# Designing a minibinder for a response regulator from Bacilli

The target is a response regulator from Bacilli, possibly one domain of it: MIKTAICDDIPQMADAVEELLIQYNQKLFEASVFYYPQNLIRHMKKTEFDLFILDIEFPNTTGIDLAEVIRKNNLNVPIIFLTNYREYMEDVFKVQTFDYIIKPVTKENFFPVLDRVLRYLDVGEERFIFSYNKKSYSLKLNELVYFEKNRRQVIIHTLNEVYVSNMSTTTILSELNDCFVQVHTSFIVNVKYIKEIGNNFLILKKDNNNSIEVPISRKYKETARDKILMKLRDIV

The starting minibinder is: MSYEEVEKIFEEIKNILIENGFEQKLENYDEMMELYLKYKKRGKFTKKEKKRFAILLYGLMSFVGLISPSLAYEKIDEVIRFL

The predicted pose of the binder on its target:
């Protein structure tokens, strides 16, 4: 989940932004709402946020001052300002703002910004990005256990949840790294989760008490086995 | 997309910043261009360089779109993907 800080001194505005994050995808963002910049600054000592959504005006400070605090420790976290005004342009530019939203915040002006946030979070990061039923998803590659292809659908098995998408095997593989091995026409596995290598099957460890058996087809047996053994040596 | 198209986008960003009174505040643009020139010389970004380049480009394109709506910034992803 993407840890998101929302800071706006107007509760109705902060709640509206949080509701739009849920409408975008209820499982994608872990939002924390702050009405006071000082409370966000204090919380940042305990929590690393992946995204900041900041109002620009506060009674005793500005969102610019808050962004300067953020930038002291993180040059590459996306900061989005919510603004009524163009008169802060010099200061907003100086703190390296990722994007700007002119109030009122709506689905139409916010969702394209969230799409860009997801694409940015994938840059230089090992994430798997897909869409299903008009919702966008961003998953860490190291949390993906295996893929199961069922005609046009792929079932994405993670440590915590199961996701569905419409993707070809070629497209799936293009979004993965070399820790993922196709072992069957219908199965792509993350080597990290292999518990046991059998003659015609793999046992994957999903958690301490759950194991999943995945078949190895004859077509993939030699290439997959060699790749798996090579990667297991690198892990150990 | 081509290097000429990418460089034309960068020149447009710079021109808009200068025309709107930001000619003494080009640090973000200059850092982006330094990273681009490293890419052009070596043929690739490191993961850290690509991340930094991307956030600078997103911020610059969003900012120039705010102060001068004539520049469409929907091409950001194409630029990043090209590089």
């Amino acid at each position: 989940m993407i840890k998101t800080a929302i800071c706006d001194d107007i509760p109705q505005m902060a709640d509206a932004v949080e509701e739009l994050l849920i409408q975008y995808n209820q499982k994608l963002f872990e939002a924390s709402v702050f009405y006071y910049p000082q409370n966000l600054i204090r919380h940042m000592k305990k929590t690393e946020f992946d995204l900041f959504i900041l109002d620009i005006e506060f009674p005793n400070t500005t969102g610019i001052d808050l962004a300067e605090v953020i930038r002291k420790n993180n040059l590459n976290v996306p900061i989005i300002f919510l603004t009524n005004y163009r008169e802060y342009m010099e200061d907003v530019f100086k703190v390296q703002t990722f994007d700007y939203i002119i109030k009122p915040v709506t689905k139409e002006n916010f969702f394209p910004v969230l799409d860009r946030v997801l694409r940015y979070l994938d840059v230089g990061e090992e994430r798997f990005i897909f869409s299903y039923n008009k919702k966008s998803y961003s998953l860490k590659l190291n949390e993906l256990v295996y893929f199961e292809k069922n005609r046009r659908q792929v079932i994405i098995h993670t440590l915590n949840e199961v996701y569905v998408s419409n993707m070809s095997t070629t497209t799936i593989l293009s979004e993965l790294n070399d820790c993922f091995v196709q072992v069957h026409t219908s199965f792509i596995v993350n080597v990290k989760y292999i518990k046991e290598i059998g003659n015609n099957f793999l046992i994957l460890k999903k958690d301490n008490n759950n194991s999943i058996e995945v078949p190895i087809s004859r077509k993939y047996k030699e290439t997959a086995r060699d790749k798996i053994l090579m990667k297991l040596r690198d892990i150990v | 997309m081509s290097y000429e198209e990418v460089e034309k986008i960068f020149e447009e960003i710079k021109n808009i910043l200068i025309e709107n009174g930001f000619e003494q505040k080009l640090e973000n643009y200059d850092e982006m261009m330094e990273l681009y020139l490293k890419y052009k010389k070596r043929g690739k970004f490191t993961k850290k360089e690509k991340k930094r380049f991307a956030i600078l480009l997103y911020g610059l394109m969003s900012f120039v779109g705010l102060i001068s709506p004539s520049l469409a910034y929907e091409k950001i992803d194409e630029v990043i993907r090209f590089l």

All structures and changes in binding described here come from computation, and none has been measured.

## Helix 3 at position 55, and helix 1

What happens when the binder takes I to Y at position 55, in helix 3?

Predicted affinity rises. The isoleucine rests against target N76 and Y120. Tyrosine keeps those neighbors and extends to target R71, V77, P78, Q96 and F98, hydrogen bonding to R71 and to the backbone of V77, Q96 and F98. The site seems to suit a ring that fills space while presenting a hydroxyl to polar groups. Elsewhere, binder N28 settles against target F93 and Q96, binder S62 bonds to the target's F98 backbone, and binder L17 loses touch with target F93. This mutant becomes the baseline, the design on which further swaps are made.

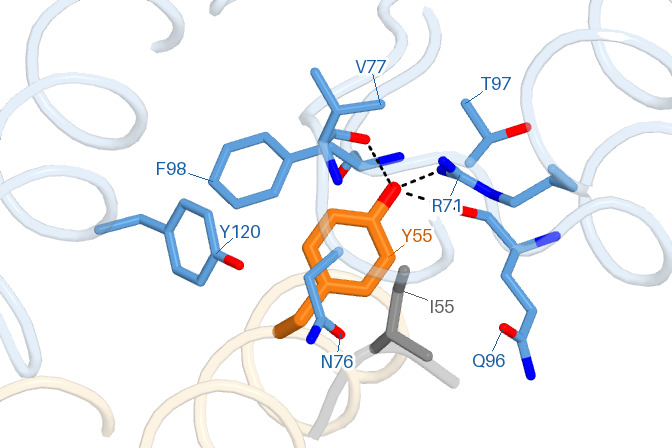
I to Y at position 55, with the old side chain in gray, the new one in orange, and target residues including R71, N76, Q96, F98 and Y120 in blue. Dashes in these pictures mark polar contacts in a single prediction; the text counts only contacts that most of the models share.

How does E to K at position 12, in helix 1, affect the binder?

The swap is computed to be favorable. Neither side chain has a lasting contact with the target, and the only change in contacts is that binder S62 gives up its bond to the target's F98 backbone. The contacts do not explain the gain, although reversing a charge could influence the binder's own fold or its overall electrostatics. K12 joins Y55 in the baseline.

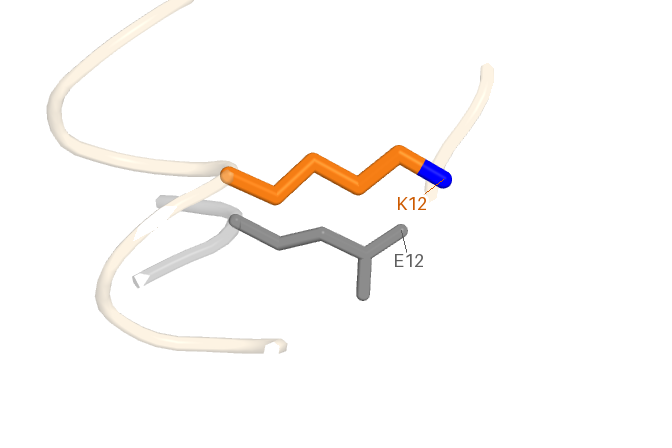
E to K at position 12, with no target residue near enough to be drawn.

## Along helix 3

What follows from R to F at position 52?

Predicted affinity falls sharply. The arginine lies against target L75 and hydrogen bonds to its backbone, as well as to target N76 and Q96. With phenylalanine, the binder cannot be placed reliably on the target. A plausible cause is that a hydrocarbon ring has none of arginine's hydrogen bond donors. The baseline keeps R52.

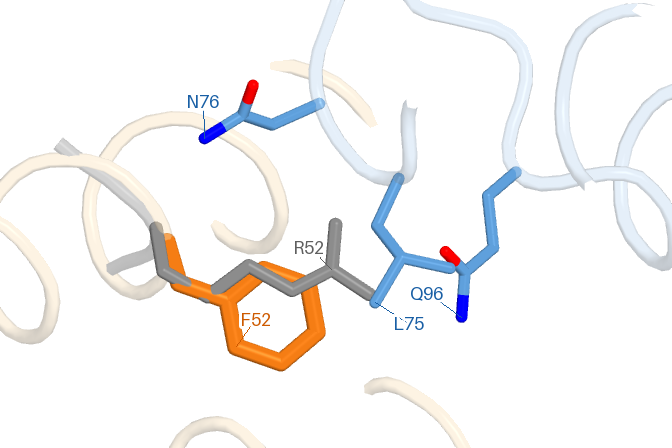
R to F at position 52, beside target L75, N76 and Q96.

How does a mutant with F to M at position 63 compare?

This swap is expected to reduce affinity. Phenylalanine sits against a hydrophobic patch formed by target M89, F93 and Y100, whereas methionine touches M89 and F93 but misses Y100. Both side chains are nonpolar, so the ring's breadth and rigidity may be what suits the patch. F63 stays.

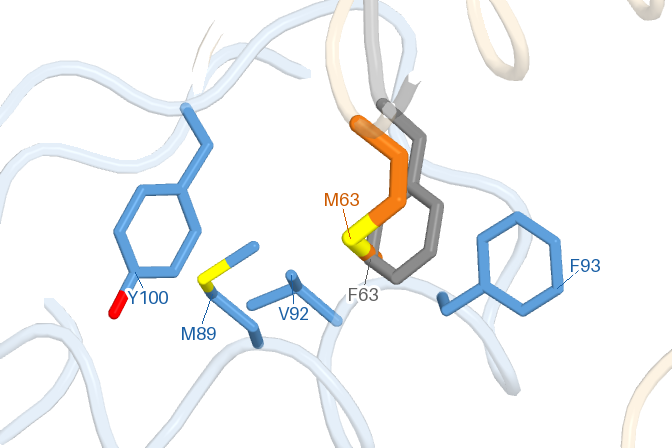
F to M at position 63, among target M89, V92, F93 and Y100.

What does Y to R at position 55 do?

It is computed to be strongly unfavorable. Tyrosine nestles among target N76, V77, P78, Q96, F98 and Y120, bonding to backbone groups and to target R71. The arginine mutant has no dependable modelled arrangement, so its contacts are unknown. Arginine can donate hydrogen bonds, but it lacks the aromatic ring and would probably bring a positive charge close to target R71. Y55 is retained.

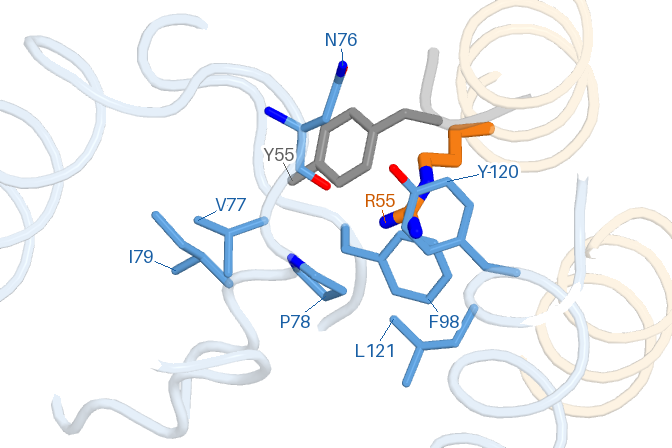
Y to R at position 55, overlaid on the earlier design's pose, with target N76, V77, P78, F98 and Y120.

What is the effect of L to P at position 66, late in helix 3?

Predicted affinity is much lower. Leucine contacts target M89, Y100 and I102, and its backbone hydrogen bonds to target R86. Proline holds no steady contact. Binder Q24 picks up target E90, but binder F22 leaves it, binder L60 leaves target F93, and binder N28 loses its bond to the F93 backbone. Proline has no amide hydrogen and tends to distort helices, which may explain why the changes spread so far. The baseline keeps L66.

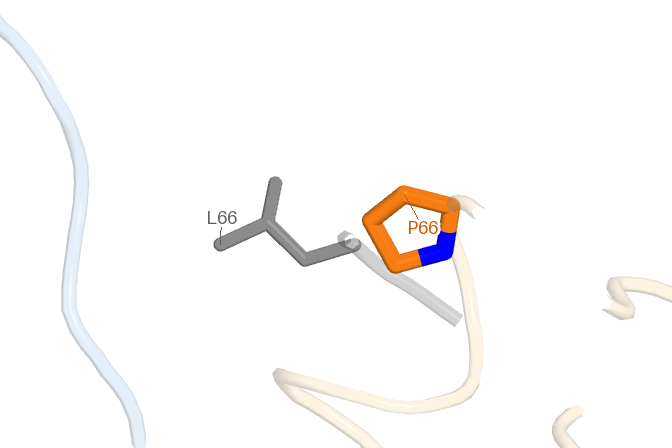
L to P at position 66, with the old binder overlaid on the new pose and no target residue near enough to be drawn.

How does the binder fare with R to Q at position 52?

The swap is expected to hurt considerably. Where arginine bonds to target N76, Q96 and the L75 backbone, glutamine only grazes N76. Being polar is apparently insufficient: glutamine is shorter and uncharged, and probably cannot span the same partners. R52 remains.

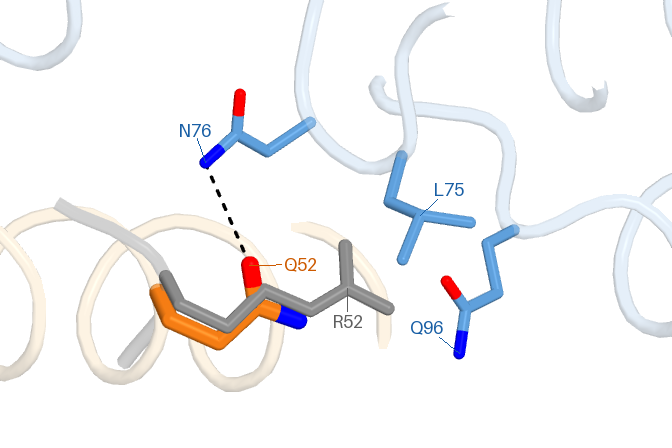
R to Q at position 52, shown with target L75, N76 and Q96.

## Around target F93

What comes of L to S at position 17, in helix 1?

Predicted affinity drops steeply. In the current baseline, leucine touches target F93, while the small, polar serine makes no lasting target contact. Binder F22 also parts from target E90, and binder N28 and Y55 lose their bonds to the target backbone at F93 and V77, respectively. These scattered losses suggest that leucine helps hold neighboring parts of the binder in position. The swap is dropped.

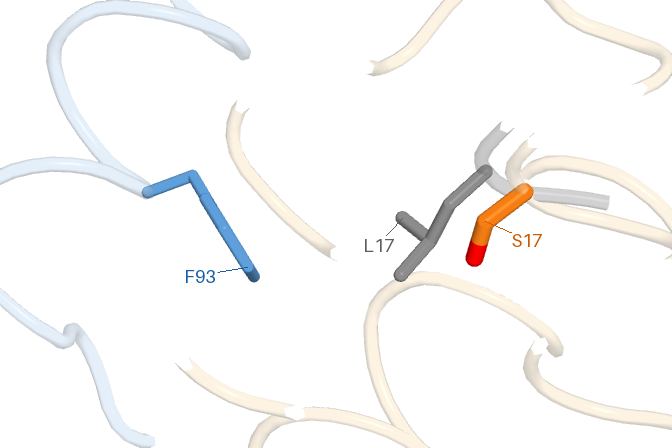
L to S at position 17, near target F93.

What about L to Y at position 60, in helix 3?

This mutant is computed to be unfavorable. Tyrosine meets target F93, as leucine does, but binder N28 loses both its packing against F93 and its bond to that residue's backbone. The larger side chain may crowd a spot that several binder residues share. L60 stays in the baseline.

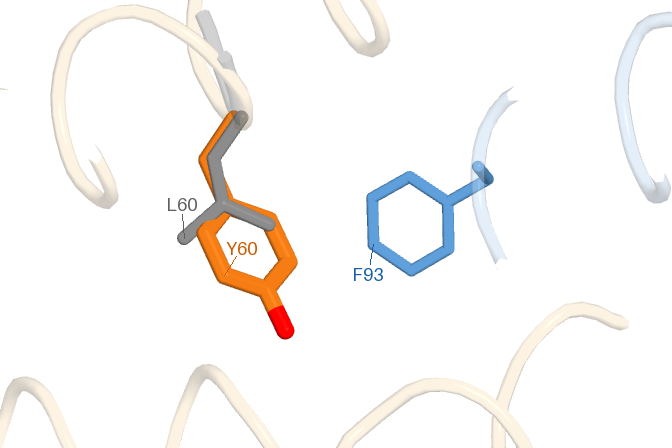
L to Y at position 60, next to target F93.

## Around target Y120 and N76

What happens when F to V at position 22, K to Y at position 51, A to F at position 54 and F to L at position 63 come together?

The combination is expected to reduce affinity greatly. In the baseline, the binder's loop residue F22 rests on target M89 and E90, and binder F63 covers target M89, F93 and Y100. Binder K51 bonds to the target backbone at Y120, L121 and V123, while binder A54 fits against Y120 and V123. The mutant's placement is too uncertain to read contacts from. Lost hydrogen bonds, crowding at position 54 and reduced hydrophobic cover are all possible causes, but no swap can be singled out. None is kept.

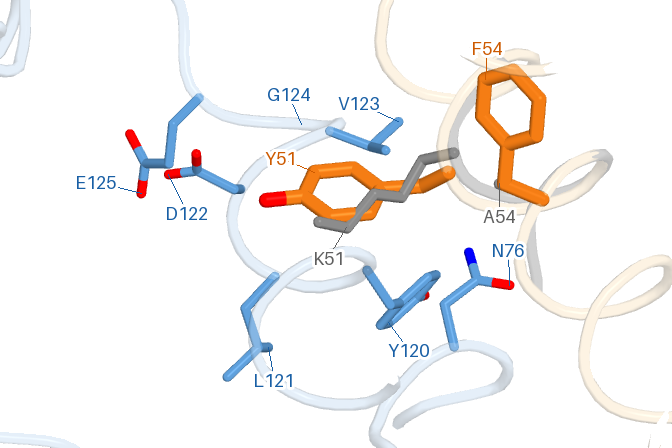
K to Y at position 51 and A to F at position 54, with target N76 and the stretch from Y120 to E125.

How does a mutant combining K to T at position 47, K to I at position 51, Y to F at position 58 and D to E at position 77 compare?

Its predicted affinity is far lower, and no trustworthy complex emerges. In the baseline, binder K47 and D77 form salt bridges with target E126 and R119, respectively. Binder K51 bonds to the target backbone around L121, and binder Y58 lies against target F98, R116 and Y120. Removing the lysines takes away charged hydrogen bond donors, but the subtler swaps could matter too, and their effects cannot be separated. The baseline is unchanged.

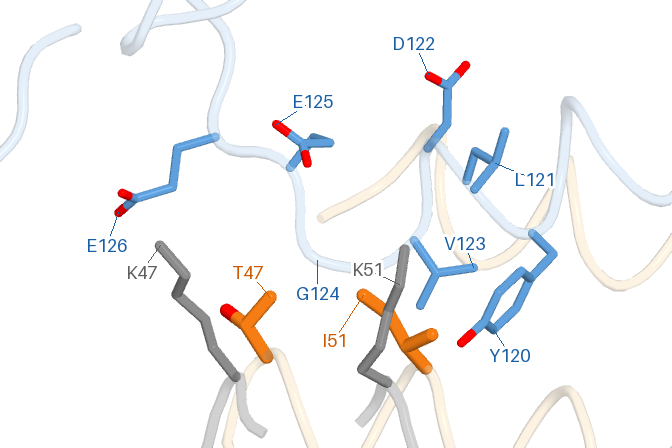
K to I at position 51 and K to T at position 47, overlaid on the earlier design's pose, with target Y120 through E126.

What does R to L at position 52 bring?

A large fall in predicted affinity follows, and the binder's position on the target becomes uncertain. Leucine suits a helix, but its side chain cannot replace arginine's bonds to target L75, N76 and Q96. Taken with phenylalanine and glutamine, this suggests that the site needs both reach and hydrogen bond donors, and perhaps positive charge. R52 is kept.

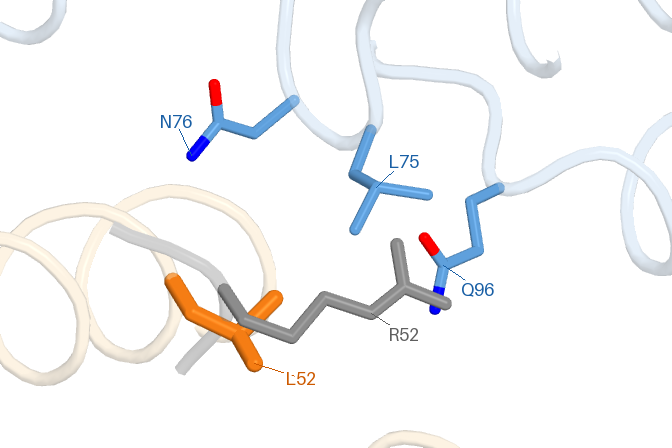
R to L at position 52, alongside target L75, N76 and Q96.

What is the result of Y to W at position 55?

The swap is expected to hurt badly. Tyrosine bonds to target R71 and the backbone of V77, Q96 and F98, whereas the tryptophan mutant cannot be docked with confidence. Tryptophan is aromatic, but bulkier and without a hydroxyl. Since isoleucine and arginine also trail tyrosine, the site probably favors that particular pairing of ring size and polar tip. Y55 stays.

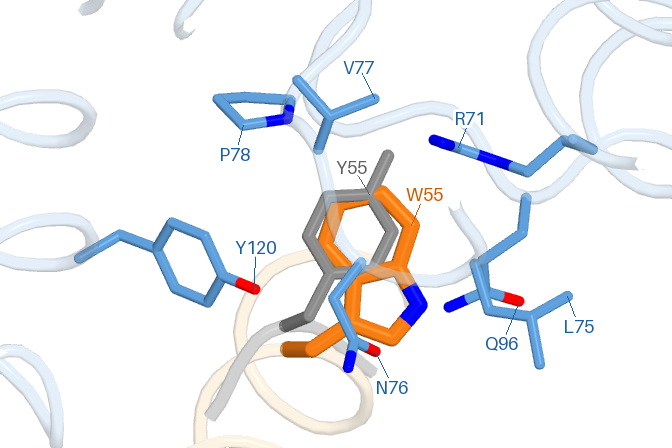
Y to W at position 55, with target R71, N76, V77, P78, Q96 and Y120.

## Around target D99 and Y100, and away from the interface

What happens with E to D at position 5, Q to N at position 24, Y to R at position 39 and S to G at position 62 in one mutant?

Together, these swaps are expected to enhance affinity. Binder positions 5 (helix 1), 24 (a loop) and 39 (helix 2) have no persistent target contact before or after. In helix 3, binder S62 hydrogen bonds to target D99 and rests against D99 and Y100, while glycine only brushes target F98, D99 and Y100. A smaller residue might ease the helix's approach, but the contacts do not explain the gain, and no individual swap can take the credit. All four enter the baseline.

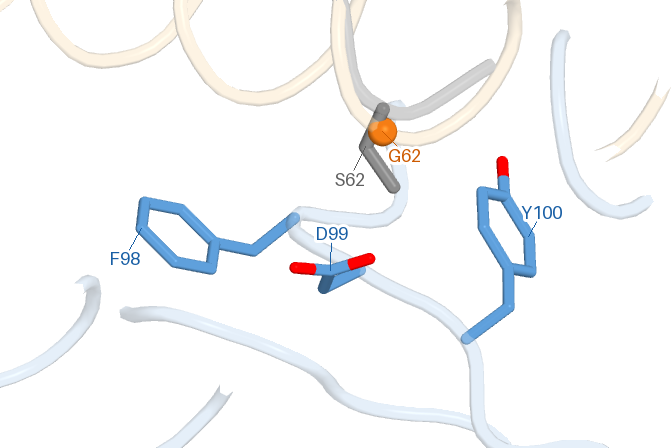
S to G at position 62, facing target F98, D99 and Y100.

How does this baseline respond to F to L at position 63 alone?

Predicted affinity is lower. Leucine touches target M89, F93 and Y100, just as phenylalanine does. Meanwhile, binder F22 gains contact with target M89 and binder L17 loses contact with target F93. Because leucine reaches Y100 and still falls short, that contact alone cannot account for the preference for phenylalanine. Both this mutant and the methionine one fit the idea that a flat aromatic ring matches the patch more closely. F63 is retained.

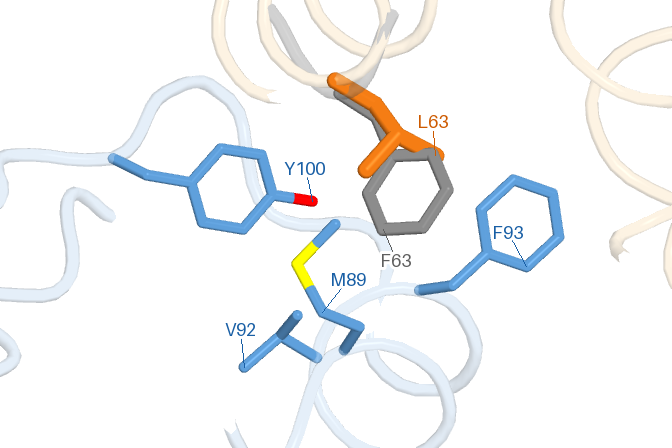
F to L at position 63, among target M89, V92, F93 and Y100.

## The whole interface

The best design carries D5, K12, N24, R39, Y55 and G62. Its predicted affinity is much higher than that of the starting binder, and its interface is modelled with confidence.

Its sequence is: MSYEDVEKIFEKIKNILIENGFENKLENYDEMMELYLKRKKRGKFTKKEKKRFAYLLYGLMGFVGLISPSLAYEKIDEVIRFL

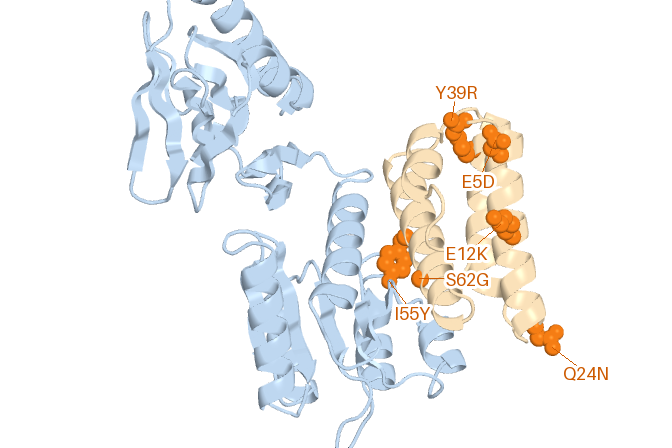
The whole final complex, with the target in pale blue, the binder in pale orange, and side chains that differ from the start as orange spheres.

The predictions favor a binder whose helix 3 serves both a polar site and a hydrophobic patch. At the polar site, they favor tyrosine at position 55, bonding to target R71 and nearby backbone, and arginine at position 52, reaching target L75, N76 and Q96. Over target M89, F93 and Y100, they favor phenylalanine at position 63 and leucines at positions 60 and 66, supported by leucine at position 17 in helix 1.

Binder K51, A54 and Y58 extend the interface around target Y120, with salt bridges from binder K47 and D77 nearby. These look worth preserving, though the evidence comes only from combined swaps, as it does for glycine at position 62. Lysine at position 12 is favored without any steady target contact.

The predictions argue against shorter or nonpolar side chains at position 52, a bulkier ring or positive charge at 55, a large aromatic at 60, loss of the ring at 63, proline at 66, and a small polar residue at 17.